# Minibinder design against a thyroglobulin type-1 domain protein

The target is a thyroglobulin type-1 domain-containing protein from Patellogastropoda.

Target sequence: MKVLLLIFAAAWGASEAIQCTPGICAAVSCVSALNCNGRVENNGGFCGCCPVCITQLAEKESCLQTAFIGIPNNAECGPGLTCDKSSFTCVKTQAKREDDFPSCADARKVFLDQKQNGGILLGAEEPKCDSDGTYSAVQCIGSQCHCTSAGGKNLGYPVNRGLTQGMDCKCARDQDTYAKTGLIGKLFYCGPNGNYRNYQCVGSVCWCKDSNGKQVGQSINIGLLSTLHCAA

Starting binder sequence: MFEKFREIFEKMMKSKDLKEQIPYILEMQEMTKEMKRELERKENPSEEDQMMYAMMLQMYREAVREFFRRMREEKRRRRQ

Predicted starting complex, target first:
Amino acid sequence: MKVLLLIFAAAWGASEAIQCTPGICAAVSCVSALNCNGRVENNGGFCGCCPVCITQLAEKESCLQTAFIGIPNNAECGPGLTCDKSSFTCVKTQAKREDDFPSCADARKVFLDQKQNGGILLGAEEPKCDSDGTYSAVQCIGSQCHCTSAGGKNLGYPVNRGLTQGMDCKCARDQDTYAKTGLIGKLFYCGPNGNYRNYQCVGSVCWCKDSNGKQVGQSINIGLLSTLHCAA
Amino acid sequence: MFEKFREIFEKMMKSKDLKEQIPYILEMQEMTKEMKRELERKENPSEEDQMMYAMMLQMYREAVREFFRRMREEKRRRRQ
């Protein structure tokens, strides 16, 4: 077992040398998606560098090719359809789609109408919306706040309402966006409030991160961690 | 978790029934997702932790690749 792990460590290290680095897309040649008879995904292909055409599968059409996450595929069940896990065919969605959530503006309107006409339900909270009408990243109910996607999905990372200073949920949101691609290879090291941590250690190597999760400065040995002064 | 993951992988690889293989792969998928979440919550994940996840991910991908290879072979056999 340990010998196999050591061999795998060497392979893993070599794999990291060819991973998606900043700027890798400048070296990628994309195939045209201009004549797409399906949905154009602008961040597809190698490292998400290219627009790709995603074939829309019809009702009752086989979706087995899409059944396993982490495997590249250029197909999905069409609008209003979901891949049934029993038959592996596309079936009509039953209120599981993200687009069944109200917009933040609509949810806020419903809350305000309810408050005006029937009083406040115990524990109800007005949704916080950004200027574009999407949900603000931090939503609160009572004494706790959590991370929320722009579409209104609860992403977790609960914190006490008094402890939300600097909470931006960028890591939690990036984690959710990545999960929607069906890929699983990338790791997201989020702090307890859904932010990217301002530093990261893996084994004996540590480094600073900015609020977008990108490395800032050089890596150091963990024995020198006291010398690492990362911006808040 | 890795011991159980290896057992499921071996059962999937030894299985002769394509329908039986799907639930094994789906269980491996869920275990890989759980390991990913566990690793992501660590403040200082070890190199061994990252290695374990990489190995689980590679085994899961191999199981899926082998399943579809067997599916293509079965389709070819049915045409004959």

All structures and binding outcomes here are predicted by computer, not measured at the bench.

## The end of helix 2 and the adjoining loop

The first design mutates binder Lys33 to Arg, Glu40 to His and Arg61 to Thr. Lys33 rests on target Ile69, and Arg61 only grazes the target. Glu40 lies against target Leu187 and Phe188, hydrogen-bonding to Gln175 and the Phe188 backbone. With these mutations, predicted binding gets far worse. No reliable bound arrangement emerges to explain why, and the starting binder remains the template, the best design so far.

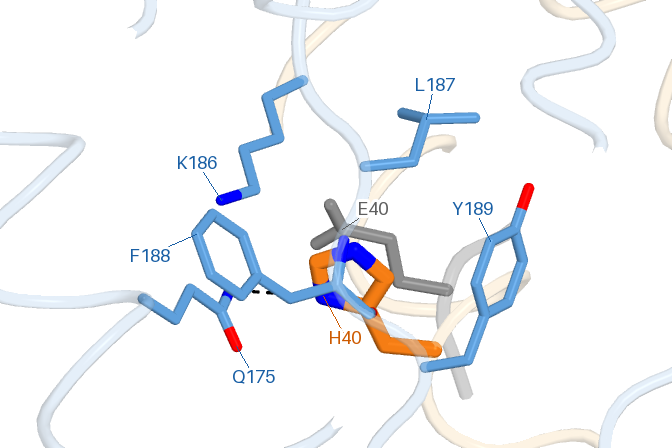
Glu40 to His near target Gln175 and Phe188, with the old side chain gray, the new one orange and target residues blue. Each close-up shows one of several predicted models, with close polar atoms joined by dashes; the description keeps to bonds found in a majority of the models.

The next design changes Glu40 to Lys, Leu57 to Ala and Phe68 to Trp. Leu57 touches target Ile184, while binder Phe68 meets target Leu64, Gln65 and Phe68. If the binder takes these on, its engagement will likely be severely impaired. Again it cannot be placed with confidence. Both designs replace Glu40, making that loss a suspect.

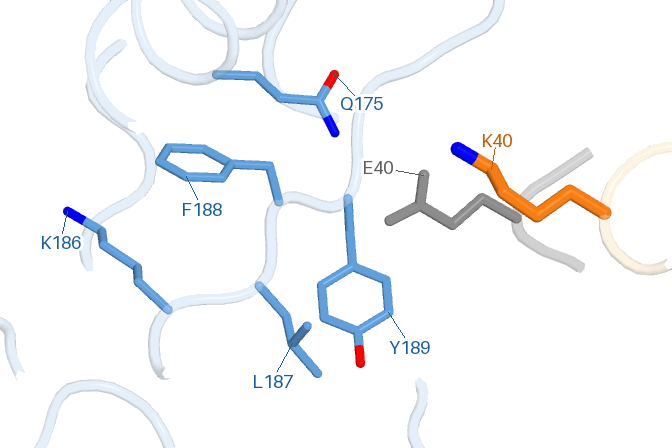
Glu40 to Lys beside target Gln175, Leu187 and Phe188.

Glu43 to Trp, Tyr53 to Phe and Tyr60 to Ile replace side chains that hydrogen-bond to target Tyr199, the Ile184 backbone and the Ile69 backbone, respectively. The target is expected to find this binder a tighter partner, and it becomes the template. Trp43 still bonds to target Tyr199 while lying against it and Leu225. Phe53 and Ile60 touch target Leu187 and Ile69, respectively. The large indole may bury more surface, though no mutation is tested alone.

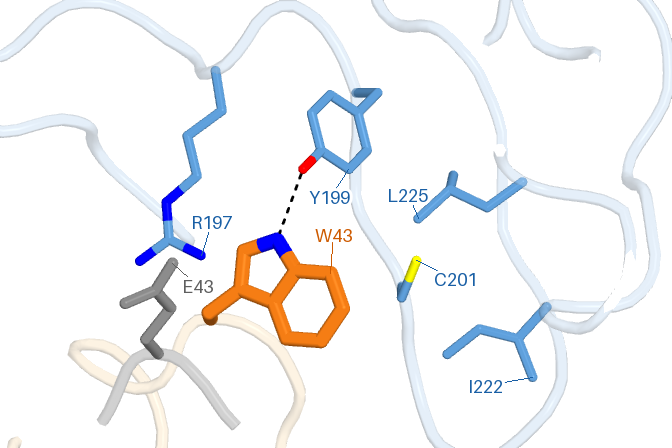
Glu43 to Trp among target Arg197, Tyr199 and Leu225.

Next come Phe9 to Met, Glu40 to Met and Pro45 to Trp. Phe9 touches target Leu4, and Pro45 sits on target Tyr189 and Val202, with a backbone hydrogen bond to Gly203. Here, modelled binding gets much worse. Met9 has no steady contact, Met40 keeps the packing without the hydrogen bonds, and Trp45 moves to target Leu187. Nonpolar contact seems a poor substitute for those bonds.

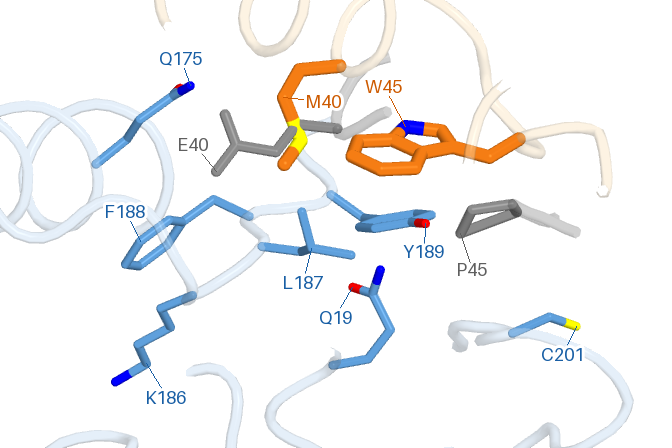
Glu40 to Met and Pro45 to Trp near target Gln175, Leu187 and Tyr189.

## Helix 3 and its neighbours

Another design combines Gln50 to Val, Phe53 to Tyr and Phe68 to Ile. Gln50 touches target Gln19 and bonds to the Cys20 backbone, while the two rings keep the contacts described above. With this set, engagement will likely be greatly impaired. Val50 touches target Ile18 and Gln19, Tyr53 regains its bond to target Ile184, and Ile68 reaches only target Gln65. Losing the polar side chain at binder position 50 is one possible cause.

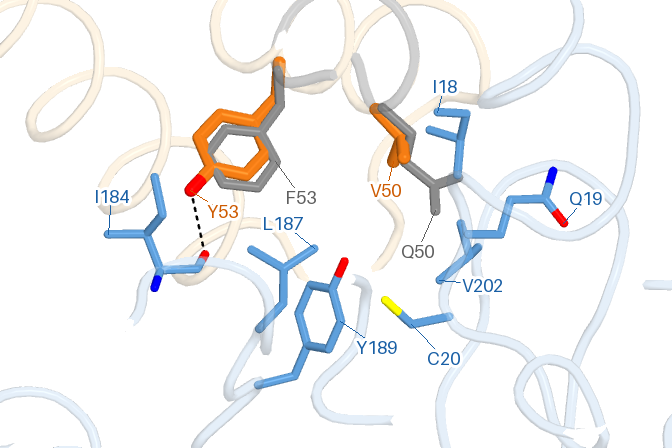
Gln50 to Val and Phe53 to Tyr near target Gln19, Cys20 and Ile184.

Met51 to Leu, Gln58 to Leu and Arg61 to Lys alter residues that, respectively, graze target Ala17, touch Phe8 and touch Gly70. The target is predicted to find this an essentially unchanged partner, so the template stays. Leu51 picks up target Leu5, while Leu58 and Lys61 make only glancing contact. These positions appear tolerant, or small effects cancel.

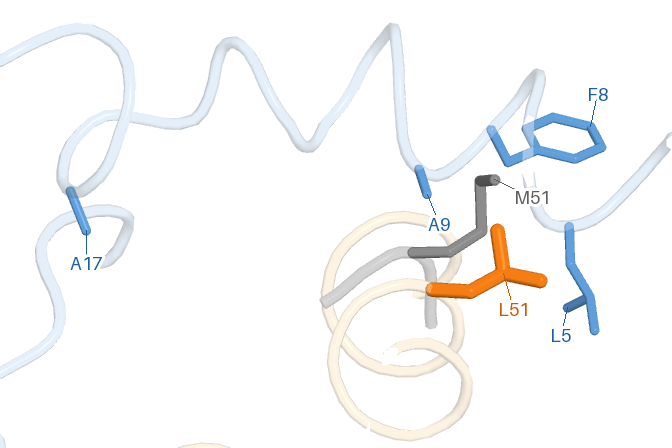
Met51 to Leu with target Leu5, Phe8 and Ala17.

Phe2 to Ile, Gln29 to Asp and Arg61 to Leu follow. Phe2 has no steady contact, whereas Gln29 lies on target Phe68 and Ile69 and bonds to the Ala67 and Ile69 backbones. When it comes to this trio, predicted binding gets worse. The shorter Asp29 loses the bond to target Ala67, Leu61 moves to target Pro72, and binder Val64 leaves target Ile71. The contacts do not single out a cause.

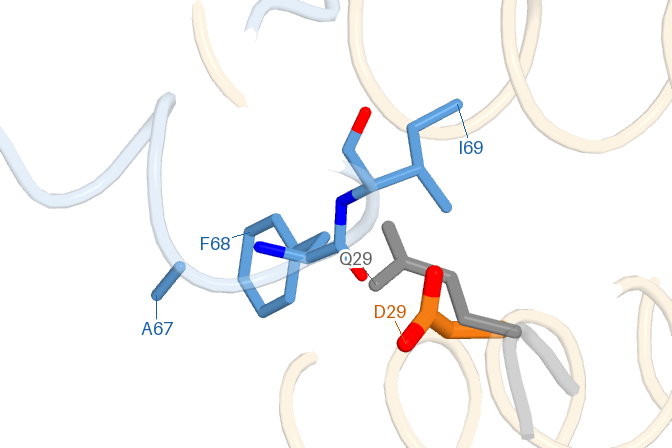
Gln29 to Asp beside target Ala67, Phe68 and Ile69.

## Around the target loop from Ile184 to Tyr189

This design mutates Glu40 to Arg, Asn44 to Ile and Glu47 to Gln. Besides Glu40's network, it involves hydrogen bonds from Asn44 to the target Gly203 backbone and from Glu47 to target Gln19. If the binder adopts them, its engagement will likely be sharply impaired. The binder shifts, Arg40 keeps only its bond to target Gln175, Ile44 meets target Tyr199 and Leu225, and Gln47 disengages. Four different replacements now suggest that position 40 needs glutamate's size and chemistry, though none comes alone.

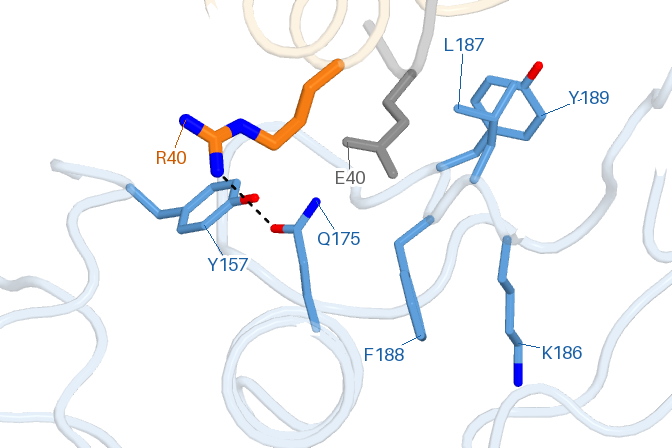
Glu40 to Arg near target Gln175, Leu187 and Phe188.

Next are Lys36 to Tyr, Phe53 to Trp and Met55 to Leu. Lys36 bonds to the target backbone at Ile184 and Lys186, Phe53 rests on target Leu187, and Met55 brushes target Phe8. The target is expected to find this a looser partner. Tyr36 and Trp53 both press on the loop, but the bond to target Ile184 disappears and the binder shifts, perhaps to accommodate the larger rings.

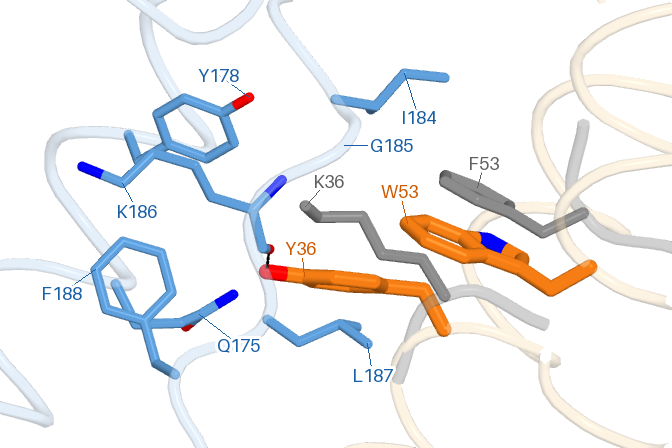
Lys36 to Tyr and Phe53 to Trp along target Ile184 through Phe188.

Lys36 to Tyr is then paired with Met71 to Arg, where the methionine lies against target Leu64. For this pair, computed binding gets far worse. Tyr36 again bonds only to target Lys186 in a shifted complex, and Arg71 hardly reaches target Leu64. A charged group probably suits that nonpolar patch poorly.

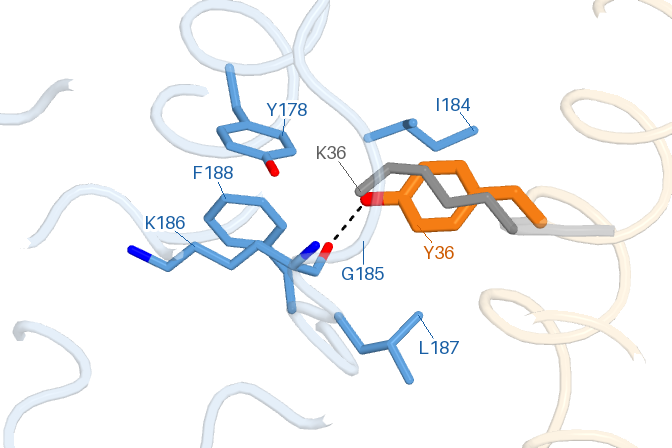
Lys36 to Tyr beside target Gly185, Lys186 and Leu187.

Ala54 to Tyr comes with Ile60 to Tyr, which restores the starting residue. Ala54 has no steady contact, and Ile60 touches target Ile69. If the binder takes on both, its engagement will likely be enhanced, so this becomes the template. The binder shifts, and Tyr54 nestles against target Trp12, Gly185 and Leu187, bonding to the Gly185 backbone. Tyr60 recovers its bond to the target Ile69 backbone. Filling unused space and adding hydrogen bonds could both contribute.

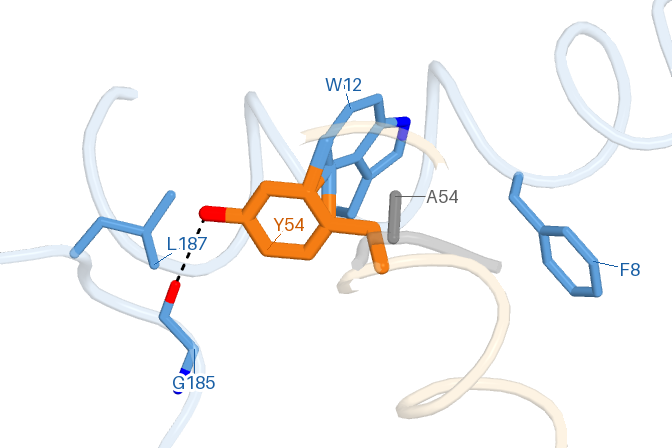
Ala54 to Tyr among target Trp12, Gly185 and Leu187.

## Around target Ile69

The following design changes Gln29 to Glu, Arg61 to Gln and Phe68 to Ile. Gln29 bonds to the target Ile69 backbone, Arg61 now forms a salt bridge with target Glu16, and binder Phe68 covers target Leu64, Gln65 and Phe68. The target is predicted to find this a tighter partner, and it is carried forward as the template. Gln61 bonds to the target Gly70 backbone, Glu29 simply rests on target Ile69, and Ile68 touches target Leu64 and Gln65. The new bond may help, but it is not isolated. Ile68 also appeared in a much poorer design, so its context seems to matter.

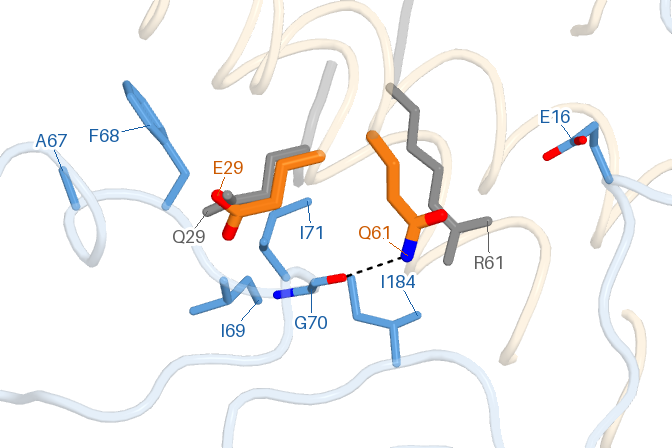
Arg61 to Gln and Gln29 to Glu near target Glu16, Ile69 and Gly70.

Glu3 to Asp and Glu48 to Asp, both without steady target contact, accompany Tyr60 to Gln, where the tyrosine bonds to target Ile69. With these, predicted binding gets worse. Gln60 keeps the bond, but the binder shifts and its Tyr54 loses contact with target Ile18 and Gln19. The ring at position 60 may help position the helix.

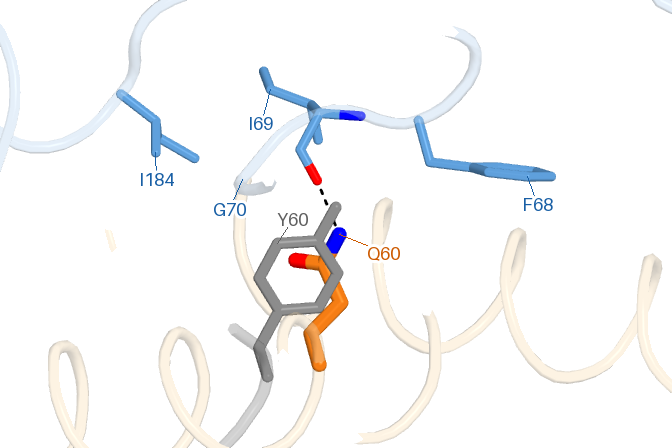
Tyr60 to Gln with target Phe68, Ile69 and Ile184.

## Along helix 2

Ile25 to Met, Lys36 to Phe and Pro45 to Tyr affect, respectively, packing against target Phe68, two hydrogen bonds to the target backbone, and contacts with target Tyr189 and Gly203. With them, engagement will likely be heavily impaired. In the shifted complex, Met25 keeps its contact and Phe36 packs without either bond. Tyr45 bonds to target Tyr189 but loses Gly203. Lost bonds to the target backbone are a plausible cause.

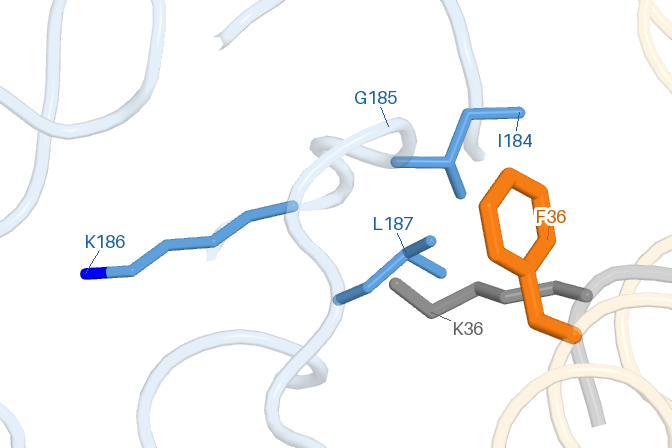
Lys36 to Phe against target Ile184 through Leu187.

Ile22 to Leu is combined with Leu39 to Gly. Ile22 touches target Phe88, and Leu39 lies across target Leu187 and Tyr189. The target is expected to find this a far looser partner. Leu22 keeps its contact and adds target Phe68, but Gly39 makes almost none, and binder Glu40 and Pro45 each lose a backbone hydrogen bond. Glycine is the likelier cause, since it removes packing and tends to destabilize helices.

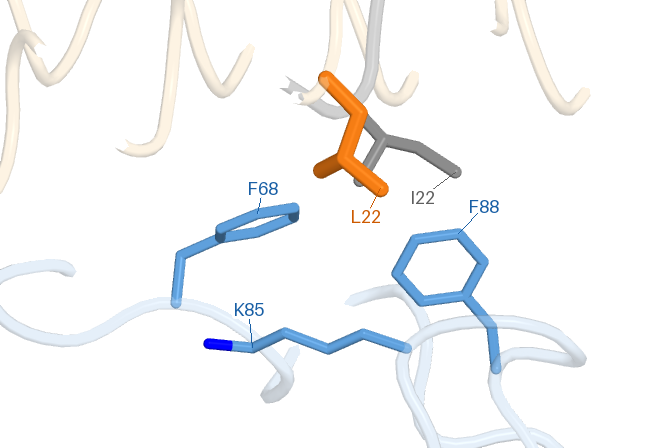
Ile22 to Leu beside target Phe68, Lys85 and Phe88.

## The whole interface

The best design carries Gln29 to Glu, Glu43 to Trp, Tyr53 to Phe, Ala54 to Tyr, Arg61 to Gln and Phe68 to Ile. It is predicted to bind far better than the start, with a confidently modelled interface.

Final binder sequence: MFEKFREIFEKMMKSKDLKEQIPYILEMEEMTKEMKRELERKWNPSEEDQMMFYMMLQMYQEAVREFIRRMREEKRRRRQ

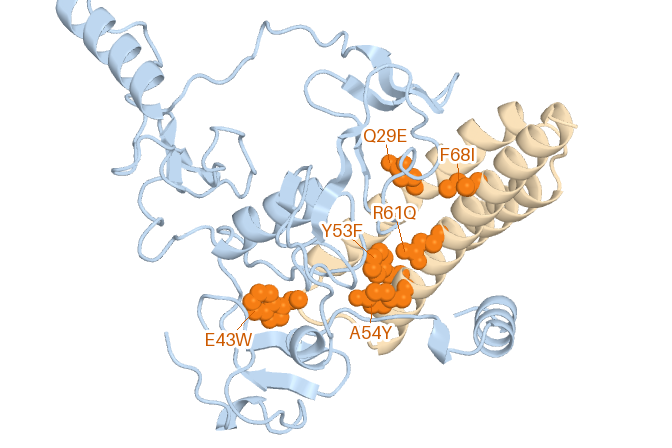
The final complex, with the target pale blue, the binder pale orange and side chains that differ from the start as orange spheres.

The predictions favor a binder that grips two target loops through both nonpolar packing and hydrogen bonds to their backbones, although grouped mutations leave each residue's share uncertain. At target Ile184 through Tyr189, they favor binder Lys36 as a hydrogen-bond donor, acidic Glu40, aliphatic Leu39, polar Gln50 and aromatic Phe53 and Tyr54. Nearby, binder Trp43 covers target Tyr199, and Pro45 pairs with the target Gly203 backbone.

At target Leu64 through Ile71 and the neighbouring Phe88, they favor nonpolar side chains at binder positions 22, 25, 26, 64, 67, 68 and 71, with binder Tyr60 and Gln61 bonding to the loop's backbone. They disfavor replacing binder Glu40, putting aromatic rings at 36 or 45, placing glycine at 39 and, more tentatively, introducing arginine at 71.